Q: The target is a Lar family restriction alleviation protein from Clostridium: MIWIECIKSIASTGKAGKCPYCGNINTDYAHVKVDNENGYLDVWCNECKKMGHISRVRINKEIKNVINLDEVHKVIPKYEITY

The starting design is a 94-residue minibinder: NLEIEIKLYFDGELIAIIYIEIDGDNVTIEVEYYDPDVEVDVQVVKRKNLIFIMIDYYFDDDGEERYMDVPIYLEDGYVQIFPPENGYAEVTVN

How does it sit?

A: All structures and binding effects here are computed predictions rather than laboratory measurements. The binder lays its strands against the target. Binder F52 nestles among target V34, Y40 and L69, binder D56 and D69 pair with target R56, and the binder loop around P83 meets target Y83.

Q: The first mutant is F52->Y, at the strand position touching target V34, Y40 and L69. How does it fare?

A: It ranks lower than the start. Tyrosine keeps the same neighbors, so the contacts do not explain the drop, though a hydroxyl may be costly in this largely nonpolar spot.

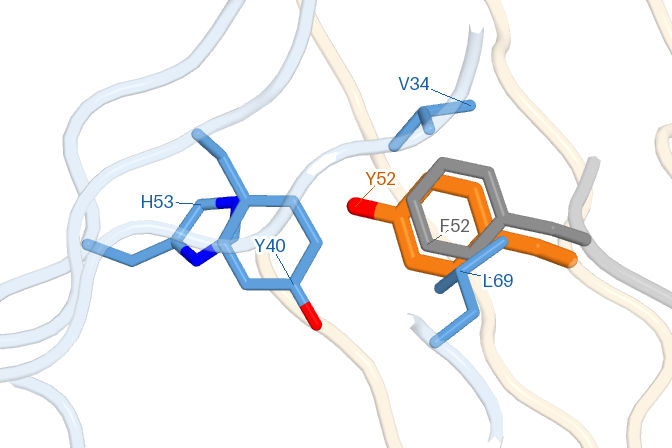
F52->Y is shown with target V34, Y40, H53 and L69, with the old side chain gray, the new one orange and target residues blue. Only one of the repeated predictions is pictured each time, with dashes for its possible hydrogen bonds; the text goes by what most predictions agree on, which may be fewer bonds.

Q: What about Y67->E, F82->L and P84->A together? Y67 lies against target S55 and R56, F82 against target H53 and I81, and P84 grazes target Y83.

A: The calculation disfavors them. E67 hydrogen-bonds to target S55, while binder D69 stops doing so. L82 keeps its neighbors, and A84 makes no lasting contact. Disturbing the network around S55 may be the cost, but no replacement is isolated.

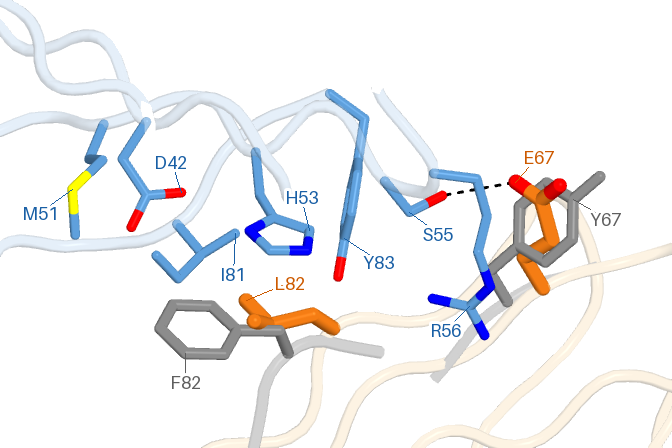
F82->L and Y67->E are shown near target H53, S55, R56 and I81.

Q: Take D69->E, I81->V and E85->L. Binder D69 hydrogen-bonds to target H53 and S55 and pairs with R56. Binder I81 brushes target I81, and binder E85 rests against target Y83.

A: This mutant ranks far lower, with no reliable placement on the target. A longer acid at 69 might misalign those bonds, although the other replacements could contribute.

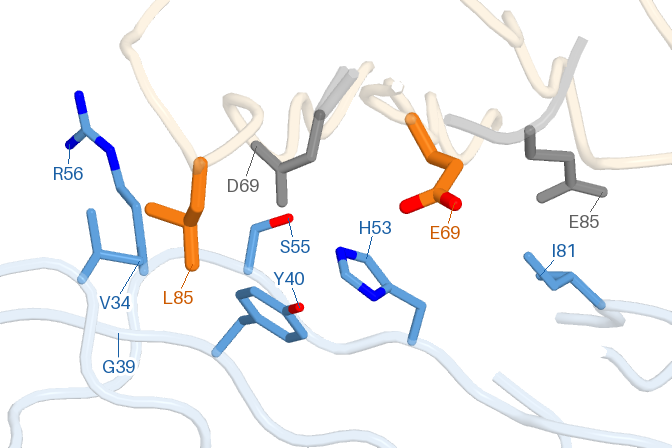
D69->E and E85->L are shown with target residues including H53, S55, R56 and I81.

Q: And D25->N, P71->K and P83->G? Neither D25 nor P71 has a stable target contact, while the backbone of P83 hydrogen-bonds to target Y83.

A: The trio outperforms the start in silico by a wide margin and becomes the running best. K71 lies along target Y40 and forms a salt bridge with target D42. N25 stays clear, and G83 only skims target Y83. Contacts shift elsewhere too, with binder D76 pairing with target K78 and binder R47 losing its bond to the backbone of target V34. The lysine's contacts, and relief of a proline within a strand, are plausible reasons, but the credit is shared.

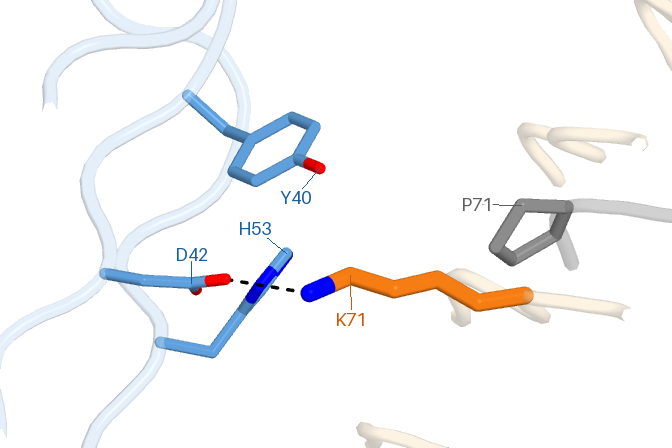
P71->K is shown with target Y40, D42 and H53.

Q: On that background, what does D56->E do? The aspartate forms a salt bridge with target R56.

A: It is predicted to diminish binding. Glutamate carries the same charge but hardly reaches R56, suggesting that the shorter side chain positions the charge better.

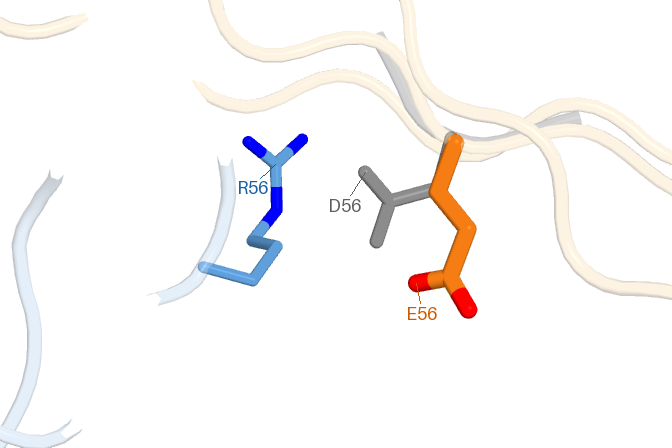
D56->E is shown with target R56.

Q: How about M54->E, on the same strand, where methionine touches target V34 and R56?

A: The ranking is essentially unchanged, so the running best stays. Glutamate gives up V34 but still lies along R56 and adds a salt bridge to it, apparently an even trade.

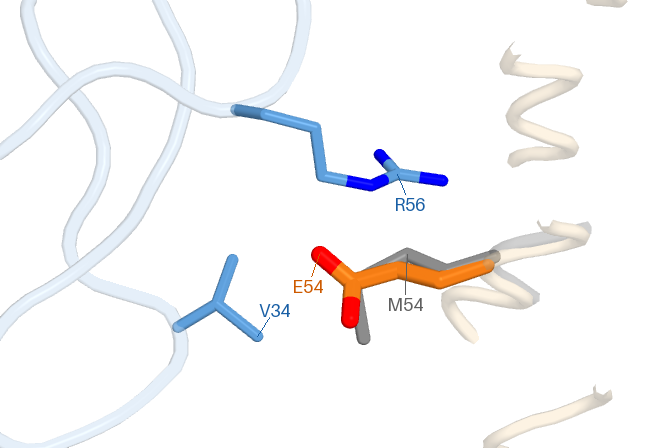
M54->E is shown with target V34 and R56.

Q: Consider V45->L, L50->I and F82->L. V45 touches target L69, L50 touches target V72, and F82 touches target H53 and I81.

A: The calculation is indifferent, and none is kept. L45 adds target V34, I50 adds target L69, and L82 holds the same partners. These sites seem to tolerate nonpolar swaps, at least in combination.

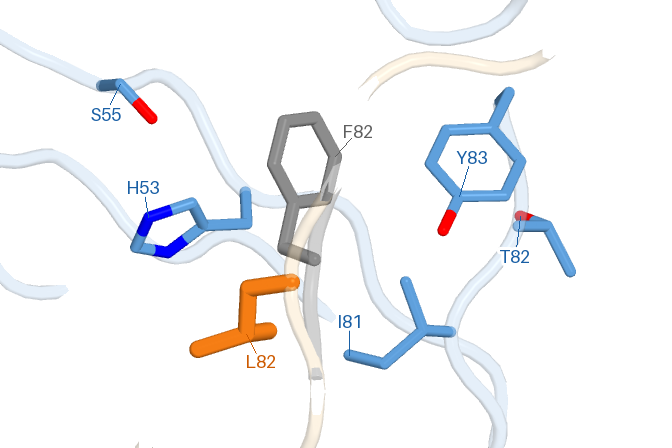
F82->L is shown near target H53, I81 and Y83.

Q: What happens with M54->D, again replacing the methionine beside target V34 and R56?

A: It underperforms in silico. Aspartate forms a salt bridge with R56 but loses the snug contact with both residues. Since glutamate holds level, side-chain length probably matters here.

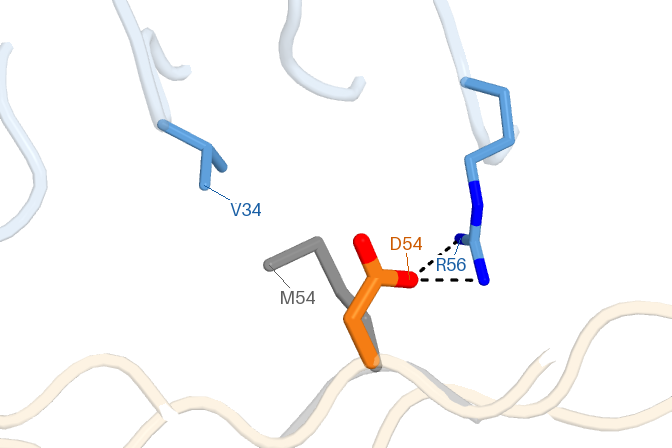
M54->D is shown with target V34 and R56.

Q: Next come K71->E, Y73->M and F82->Y. K71 engages target Y40 and D42, Y73 meets target V72, H73 and K78, and F82 meets target H53 and I81.

A: They are strongly disfavored by the calculation. E71 hydrogen-bonds to target Y40, but the salt bridge is gone. M73 only grazes target V72, while Y82 keeps its neighbors. Repulsion from target D42 and the missing ring at binder position 73 could both contribute.

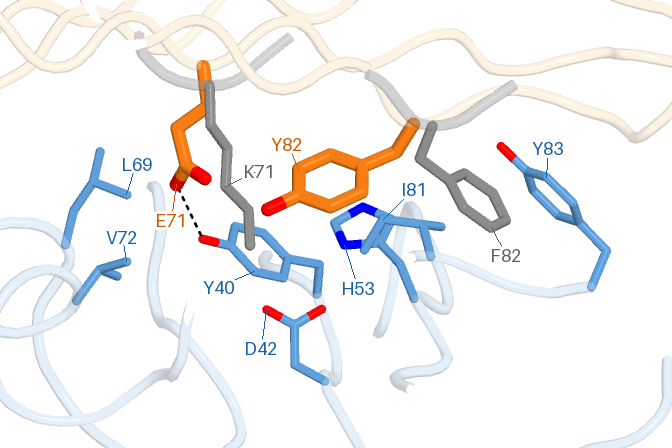
F82->Y and K71->E are shown near target Y40, D42, H53 and I81.

Q: What if D56->Y replaces the aspartate paired with target R56?

A: Predicted binding diminishes sharply. Tyrosine finds no lasting partner, and binder M54 and D69 also lose hold of R56. The aspartate may help position that arginine for its other partners.

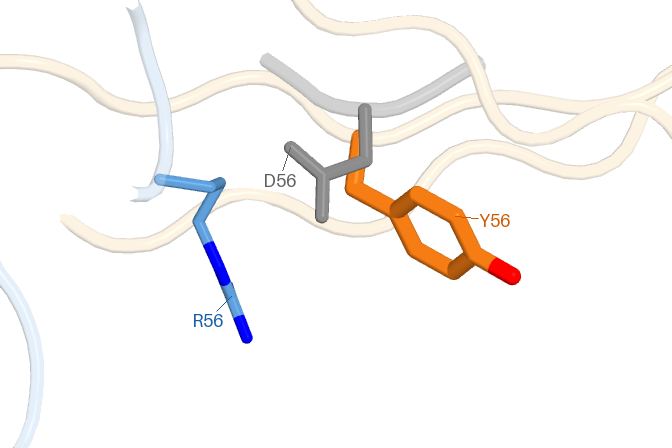
D56->Y is shown with target R56.

Q: And P84->G, at a loop proline with no stable target contact in the running best?

A: It is predicted to boost binding and is carried forward as the running best. Glycine only brushes target Y83, which explains little. A more flexible loop may settle better, as the backbone of binder G83 now hydrogen-bonds to that tyrosine.

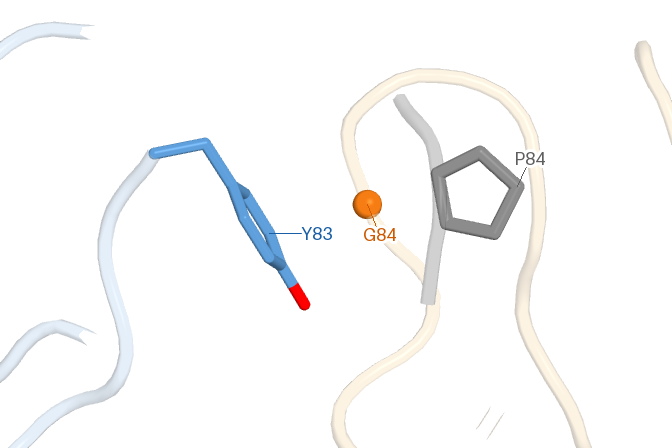
P84->G is shown with target Y83.

Q: How do R47->L, Y78->R and I81->Y fare? R47 lies against target L69 and D70, Y78 against target K78, and binder I81 skims target I81 and Y83.

A: They rank far lower, and the complex cannot be modelled with confidence. An arginine facing target K78 could be repelled, but the cause is unresolved.

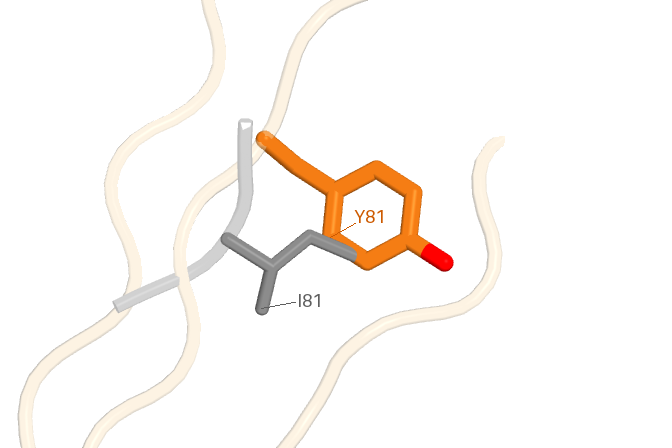
I81->Y is shown, with no target residue near enough to draw.

Q: What about L50->Y, K71->E and Q80->I? L50 touches target V72, and K71 bonds to target Y40 and D42. Q80 hydrogen-bonds to the backbone of target Y79 and touches target I81.

A: This mutant underperforms severely in silico, with no dependable binding arrangement. An acid near target D42 is again a suspect, though added bulk at 50 or the loss of glutamine's bonding group may matter too.

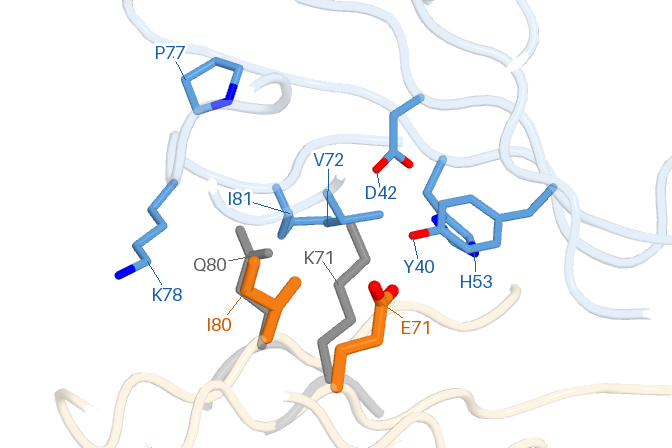
K71->E and Q80->I are overlaid on the earlier design's pose, near target Y40, D42, K78 and I81.

Q: Take V45->F, K71->L and I81->W. V45 touches target L69, K71 engages target Y40 and D42, and binder I81 lightly meets target I81 and Y83.

A: They rank about level with the running best, which stands. F45 shifts to target V34, L71 only brushes target Y40 and V72, and W81 stays peripheral. Binder F82 gains target M51. The salt bridge from position 71 thus appears dispensable, at least with these companions.

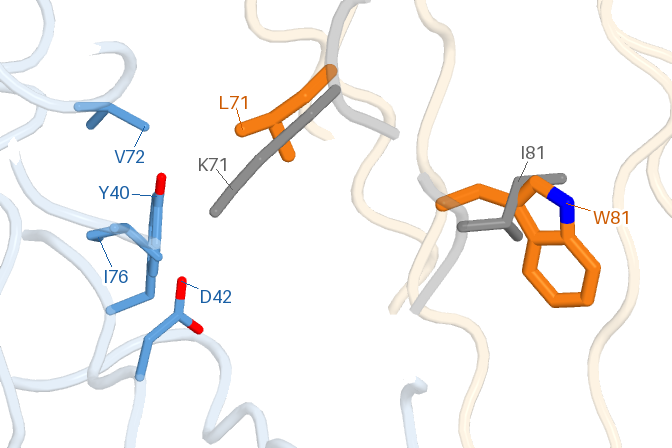
K71->L and I81->W are shown with target Y40, D42, V72 and I76.

Q: What does N49->S do, in the loop touching target H73?

A: Predicted binding is much the same, and it is not kept. Serine adds hydrogen bonds to target D70 and H73. These may merely replace bonds to water, so extra contacts need not bring a gain.

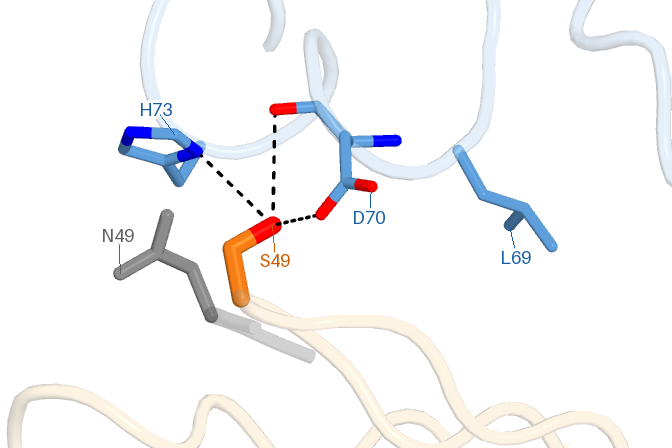
N49->S is shown with target L69, D70 and H73.

Q: And D69->L, at the aspartate bonded to target H53, S55 and R56?

A: The calculation heavily disfavors it and finds no trustworthy placement. Leucine can form neither the side-chain hydrogen bonds nor the salt bridge. As the sole replacement, it points to that polar network as an anchor.

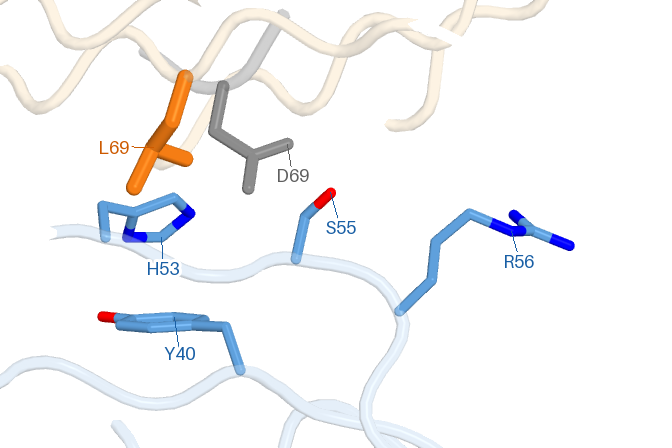
D69->L is shown with target Y40, H53, S55 and R56.

Q: Which design is best overall?

A: The one carrying D25->N, P71->K, P83->G and P84->G ranks far higher than the start and has a confidently predicted interface: NLEIEIKLYFDGELIAIIYIEIDGNNVTIEVEYYDPDVEVDVQVVKRKNLIFIMIDYYFDDDGEERYMDVKIYLEDGYVQIFGGENGYAEVTVN

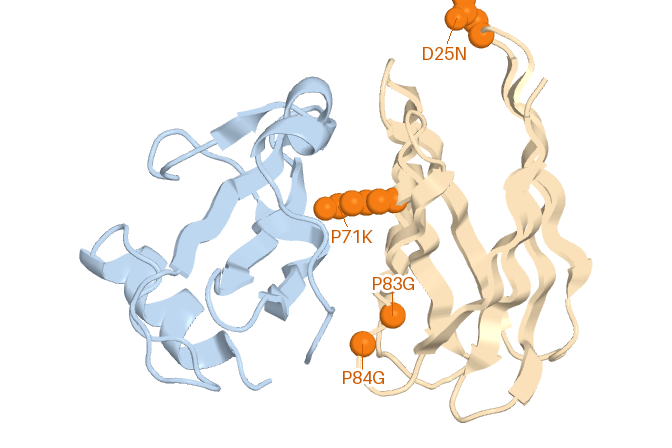
The final complex is shown with the target pale blue, the binder pale orange and side chains differing from the start as orange spheres.

Q: What does this target want from a binder?

A: The predictions favor aspartates at binder positions 56 and 69, holding target R56 and, from 69, target H53 and S55. They favor phenylalanine at 52 against target V34, Y40 and L69, and a long side chain, methionine or glutamate, at 54. Lysine at 71 suits target Y40 and D42, though leucine is tolerated in one combination. Glycines at 83 and 84 suit the loop beside target Y83, with only the latter's benefit isolated. Binder Y67, Y73, Y78 and F82 supply aromatic contact, but none is tested alone.

The calculations argue against lengthening or removing the acid at 56, a nonpolar residue at 69, tyrosine at 52 and aspartate at 54. Glutamate at 71 also looks unfavorable, although it only appears alongside other replacements.